A nanobody against a Sphingobacterium fibronectin type-III domain-containing protein

Target sequence: MPTPLSNCQVSINNDVIDLIWDADDQYSDNVYKINLVLLDPFNESHLRTSIASVSEGSCSVQFDWLKRKTTDFHVYVGIWDTLDGGFSNSIYCGVI

Starting nanobody sequence: QVQLQESGGGLVQAGGSLRLSCAASGYTFSKNGSGWYRQAPGKEREFVAAINKKGRTLYADSVKGRFTISRDNAKNTVYLQMNSLKPEDTAVYYCAAGDQEYGNYWYWGQGTQVTVSS

This is the structural model for those sequences.
């Protein structure tokens, strides 16, 4: 298994999700991207791909519908290798 | 073996400031992430601030603009500068560190009490 992300934390301000993470130096190339999954308690998922390069260590993502959410969402992120098509296991960052 | 030691807590009047410190042994903050959590009596521990190895920071909405997390790599120490303190900031503050397989911290300090009086 490729080394997963580590030390992921998430926060929300209005309709913006802010994320930070650490990654192994092997993911320094810009071909490695972050994918984001939000899960609600009804097991519906909301996916965003390529929201940042892994090497950036942080990003902000806006979701218009977050102003209307009525439940907590669990946040997961994973690494996508855009050259080889491989994905890491997602890691849990927290709840918003 | 990782050891985290918090310091800098105390009693302060509302509107005042405190700086918390977390010194580590067996863990290198410049190569790994760290953060601060707090727990008030009768409440669950809540996230306050985090800093990753690249120096990116993240804050709970309730403390944005008032608290600043920082790191001194030469001293292997993480700080939480707390300004404009409010009574609702009263809690035990915990330093957290670790590279958990799935993104959570494994190591916690003993905690330091912060009490904000009116």
């Amino acid at each position: 298994m490729p080394t997963p992300l580590s030390n992921c934390q998430v926060s929300i301000n209005n309709d913006v999700i802010d994320l930070i993470w650490d990654a192994d130096d092997q993911y320094s190339d810009n071909v490695y991207k972050i994918n984001l999954v939000l899960l609600d308690p009804f097991n519906e998922s909301h996916l965003r791909t390529s929201i940042a390069s892994v090497s950036e260590g942080s990003c902000s993502v806006q979701f218009d519908w977050l102003k209307r959410k009525t439940t907590d969402f669990h946040v997961y992120v994973g690494i996508w290798d855009t050259l080889d098509g491989g994905f890491s296991n997602s890691i849990y960052c927290g709840v918003i | 073996q990782v050891q985290l030691q918090e310091s800098g807590g105390g009693l302060v009047q509302a509107g005042g400031s405190l700086r918390l410190s977390c010194a580590a042994s067996g863990y290198t903050f410049s190569k790994n992430g760290s953060g601060w959590y707090r727990q008030a009596p009768g409440k669950e521990r809540e996230f306050v601030a985090a800093i990753n190895k690249k120096g990116r920071t993240l804050y709970a909405d309730s403390v944005k603009g008032r608290f600043t997390i920082s790191r001194d790599n030469a001293k292997n120490t993480v700080y939480l500068q707390m300004n404009s303190l409010k009574p609702e900031d009263t809690a035990v503050y915990y330093c957290a560190a670790g590279d958990q397989e799935y993104g959570n911290y494994w190591y916690w300090g003993q905690g330091t009490q912060v009490t904000v009086s009116s």

The site centres on the target's strands at Ser6 to Asn13 and Asp18 to Asp22, with a neighbouring patch at Ser55 to Ser58. The starting nanobody meets it mainly through CDR2, helped by CDR1 and the framework. Numbering is sequential along each chain. All structures and outcomes here are computed, and none comes from an experiment.

When Y59L is introduced, predicted binding is essentially unchanged. This CDR2 residue hydrogen-bonds to the target's Ser11 through its backbone, which leucine does as well as tyrosine. The starting design remains the running best.

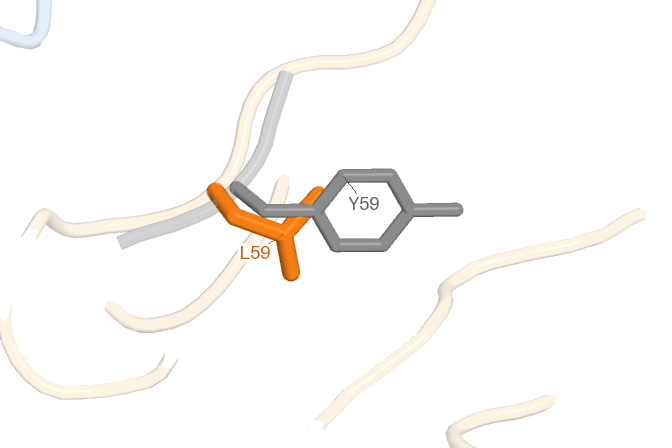
Y59L, with the old side chain gray and the new one orange; target residues, blue in these close-ups, are too distant to appear here. In every panel, a dashed line is a polar contact in that particular model; the text counts only contacts that most of the models share.

The binder is next altered by G33E, and its predicted grip loosens sharply. Gly33 in CDR1 makes a backbone hydrogen bond to the target's Asp22. The variant cannot be placed reliably, but a carboxylate beside that aspartate is a plausible liability.

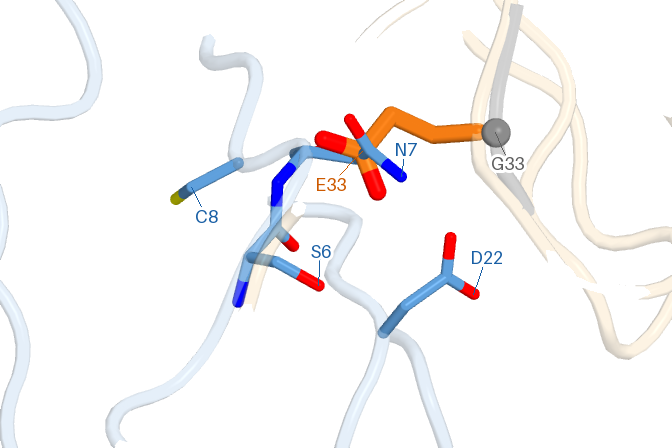
G33E overlaid on the earlier pose, near target Ser6, Asn7, Cys8 and Asp22.

It would seem that G33M leaves predicted affinity far higher. Methionine keeps the bond to Asp22 and adds packing against the target's Asn7, Cys8, Ile20 and Trp21, so its flexible, nonpolar chain probably fills space that glycine left empty. The binder's Asn104 also gains a backbone hydrogen bond with target Ser6, while its Ala50 loses contact with Gln9. This becomes the running best.

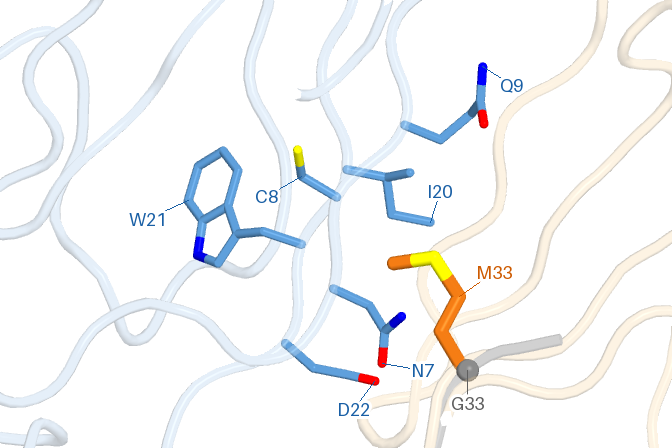
G33M with target Asn7, Cys8, Ile20, Trp21 and Asp22.

With M33I+L58I in place, modelled binding is much weaker than for the running best. Ile33 holds on to the target's Asn7, Ile20 and Asp22 but misses Cys8 and Trp21, while Ile58 in CDR2 trades Ser11 for Leu19. CDR3 swaps its hydrogen bond with Ser6 for bonds to Asn7. The shorter, branched residue at 33 may fit poorly, though the two effects are not separated.

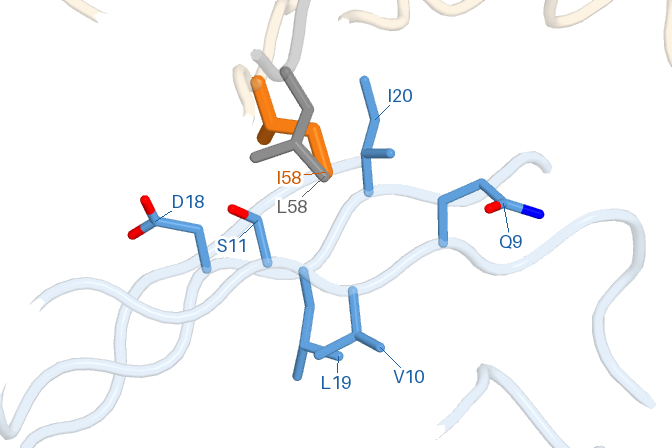
L58I with target Gln9 to Ser11 and Asp18 to Ile20.

Introducing I51L+K53E+G98A+Y102F greatly weakens predicted binding, and no dependable pose emerges. The binder's Ile51 and Gly98 only graze the target, and its Tyr102 rests on Pro4. Lys53, however, engages the target's Asp22 and Ala23 and forms a salt bridge with Asp25. Reversing its charge is the likeliest culprit of the four.

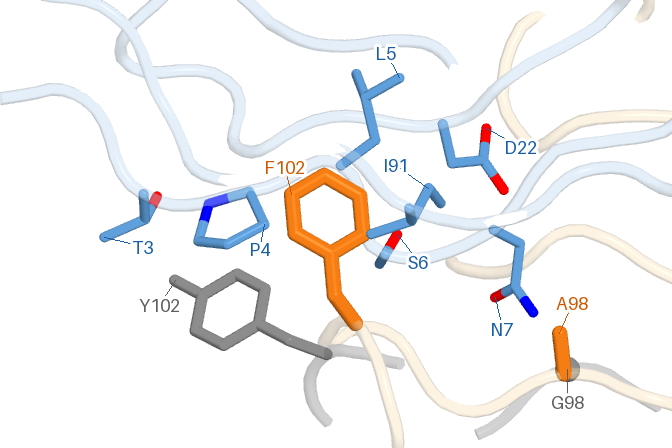
Y102F and G98A on the earlier pose, near target Pro4, Ser6 and Asn7.

R56F+L58I tightens the computed grip. Phe56 in CDR2 gives up arginine's hydrogen bond to the target's Glu56 backbone and lies against Gly57 and Ser58. Ile58 keeps all of leucine's partners and adds Leu19, although the binder's Lys54 stops packing against Ser55. Broader nonpolar contact may explain the gain. Both mutations enter the running best, and the tolerance of Ile58 here casts more suspicion on Ile33 earlier.

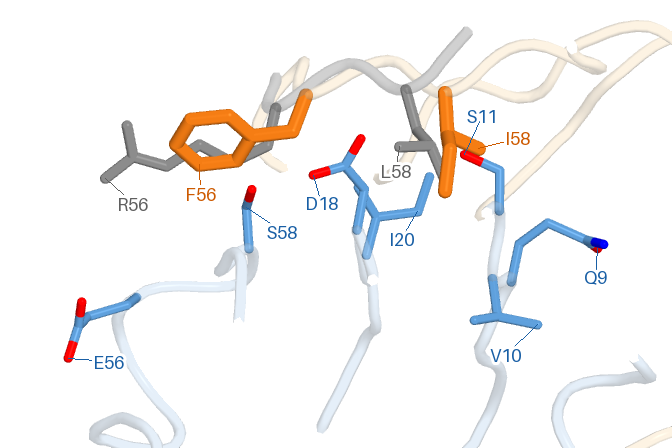
L58I and R56F with target Gln9, Ser11, Ile20, Glu56 and Ser58.

M33K+F56E+I58M+N104F appears to leave predicted affinity far lower, with the pose uncertain. Charges replace two nonpolar packing residues, Ile58 is exchanged, and so is Asn104 in CDR3, which lay against the target's Ile91. Burying charge is costly, but no single mutation can be blamed.

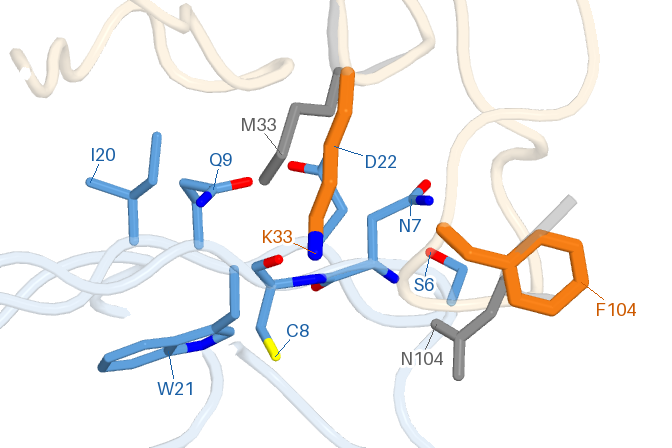
N104F and M33K on the earlier pose, near target Ser6, Asn7, Ile20 and Asp22.

With M33H+K54Q in place, computed binding is much weaker, again without a trustworthy pose. A rigid, polar ring may fit badly where methionine nestled between the strands. The binder also loses Lys54, which hydrogen-bonds to the target's Ser55 backbone in the running best.

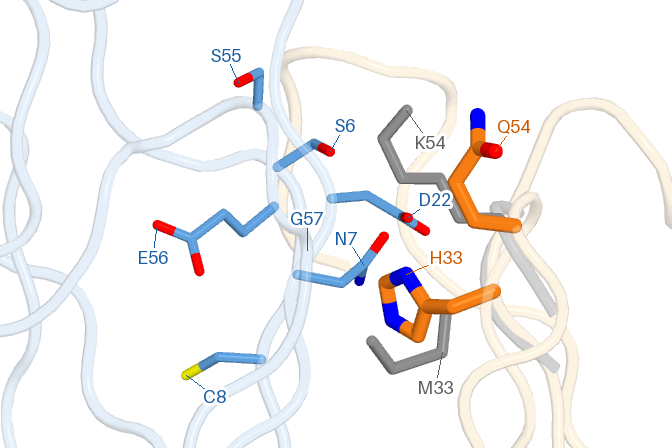
M33H and K54Q on the earlier pose, near target Asn7, Asp22 and Ser55.

When A50E+F56L+Y59F+G98A is introduced, predicted binding falls steeply and the complex cannot be modelled with confidence. The binder's Tyr59 and Gly98 have only marginal contact, and leucine keeps position 56 nonpolar. Ala50 in CDR2 sits against the target's Gln9, so I suspect that glutamate is too large or too charged there.

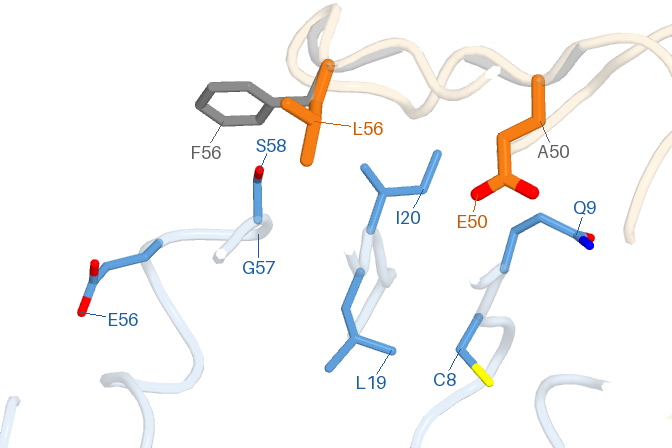
F56L and A50E on the earlier pose, near target Gln9, Ile20 and Ser58.

Under M33H+Y59M, the modelled grip is greatly loosened and the placement is unreliable. The binder's Tyr59 merely brushes target Ser11 and tolerated leucine earlier. Histidine at 33, common to two setbacks now, is the more probable cause.

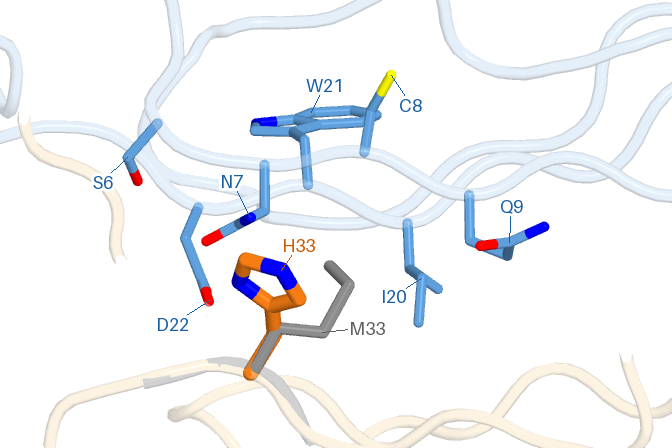
M33H on the earlier pose, near target Asn7, Cys8, Ile20 and Trp21.

It would seem that M33N+K53Y+I58L+Y59H leaves predicted affinity far lower, with no clear pose. The mutations at 58 and 59 look mild, since Leu58 served in earlier designs. Losing both methionine's packing and lysine's salt bridge to target Asp25 plausibly matters more.

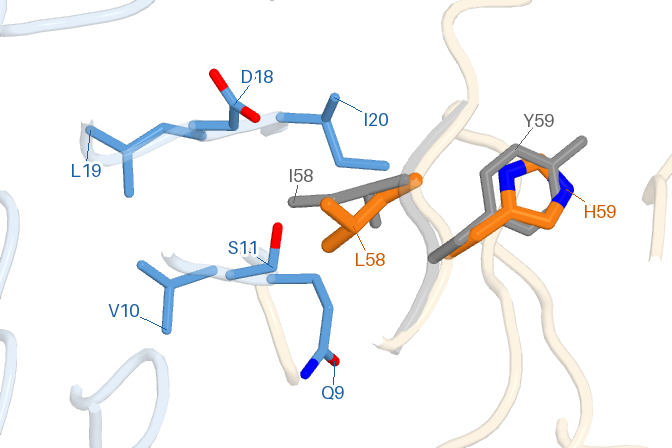
I58L and Y59H on the earlier pose, near target Gln9, Ser11, Asp18 and Ile20.

With Q100K+E101S+G103P+N104G in CDR3, predicted binding is stronger than for the running best. Lys100 skims the target's Ser6 as glutamine did, and position 101 still has no lasting contact. Pro103 now packs against Pro4, and Gly104 replaces asparagine's contact on Ile91 with a backbone hydrogen bond to Ser6. Proline's rigidity and glycine's freedom may together settle the loop against the strand. All four are carried forward.

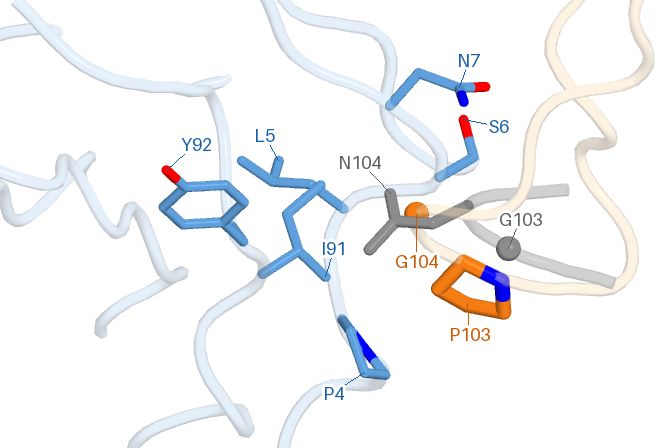
N104G and G103P with target Pro4, Ser6, Asn7 and Ile91.

Introducing F56I+Y105T improves computed binding. Ile56 keeps the target's Gly57 and Ser58 and reaches Ile20, which the binder's Asn52 stops touching. In CDR3, Thr105 makes a backbone hydrogen bond to Asn7, which tyrosine hardly met, and Pro103 gains contact with Ser6. Either mutation could be responsible, and both join the running best.

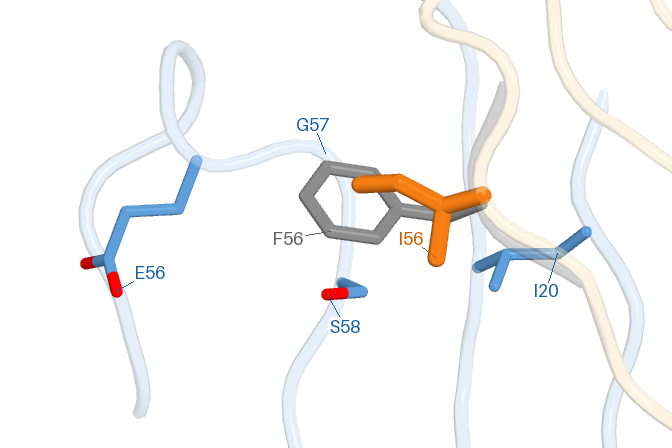
F56I with target Ile20, Glu56, Gly57 and Ser58.

The binder is then altered by A50L+N52S, and its predicted grip is much looser, with no credible pose. Leucine may crowd the target's Gln9, while serine may be too short to reproduce Asn52's hydrogen bonds to the backbones of Trp21 and Gly57.

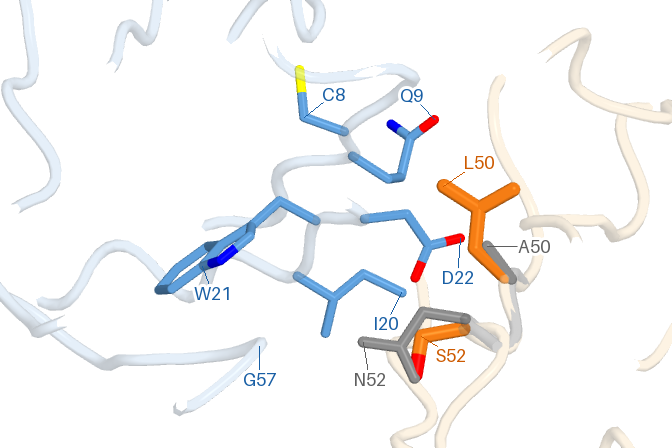
N52S and A50L on the earlier pose, near target Gln9, Trp21 and Gly57.

I56V seems to leave modelled affinity about where it was. Valine loses the target's Gly57 but still packs against Ile20 and Ser58, which apparently suffices. The running best keeps isoleucine.

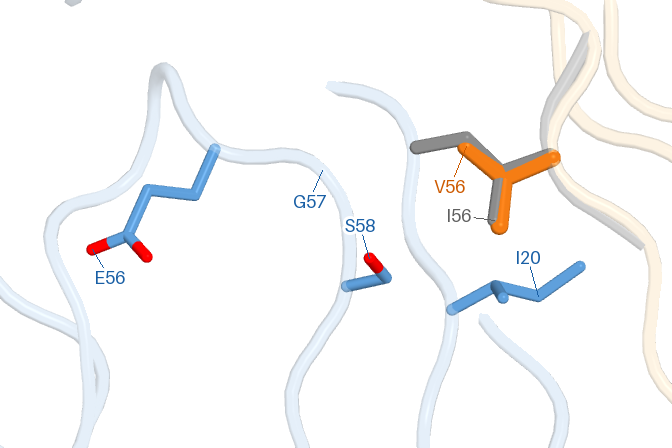
I56V with target Ile20, Gly57 and Ser58.

With I56S+T105H in place, predicted binding is weaker than for the running best. Ser56 makes only glancing contact with the target's Ile20 and Ser58, and His105 loses the hydrogen bond to Asn7. Either loss could contribute, and the pair is not kept.

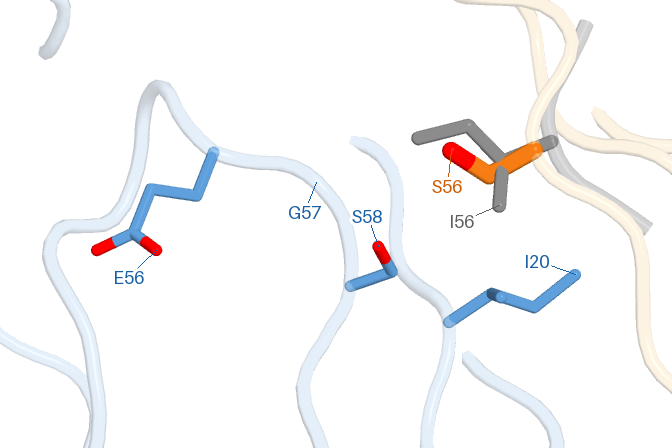
I56S with target Ile20, Gly57 and Ser58.

The best design overall carries G33M+R56I+L58I+Q100K+E101S+G103P+N104G+Y105T. It is predicted to bind far better than the start, with a confidently modelled interface.

Final sequence: QVQLQESGGGLVQAGGSLRLSCAASGYTFSKNMSGWYRQAPGKEREFVAAINKKGITIYADSVKGRFTISRDNAKNTVYLQMNSLKPEDTAVYYCAAGDKSYPGTWYWGQGTQVTVSS

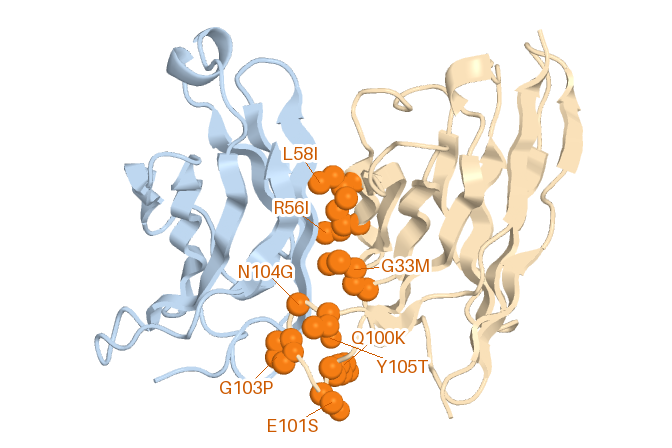
The final complex, target pale blue and binder pale orange, with side chains that differ from the start as orange spheres.

The predictions favor, most clearly, methionine at binder position 33, reaching the target's Asn7, Cys8, Ile20 and Trp21 while its backbone bonds to Asp22. Glutamate there is strongly disfavored, and candidates carrying isoleucine, lysine, histidine or asparagine all fare badly, though always alongside other mutations. Around the target's Ile20, they favor branched nonpolar side chains: isoleucine or valine at binder position 56 and isoleucine at 58, where leucine also serves. In CDR3 they favor Pro103, Gly104 and Thr105 as a group, laying the backbone along the target's Ser6 and Asn7.

The models also support keeping the binder's small Ala50, with Tyr37 and Phe47, against Gln9, its Asn52 for hydrogen bonds to the target backbone, and its Lys53 and Lys64 opposite Asp25 and Asp18, although none is tested alone. Position 59 appears more forgiving. What they suggest avoiding is acidic residues near the target's aspartates, bulk at position 50, and polar or charged replacements at 33 and 56.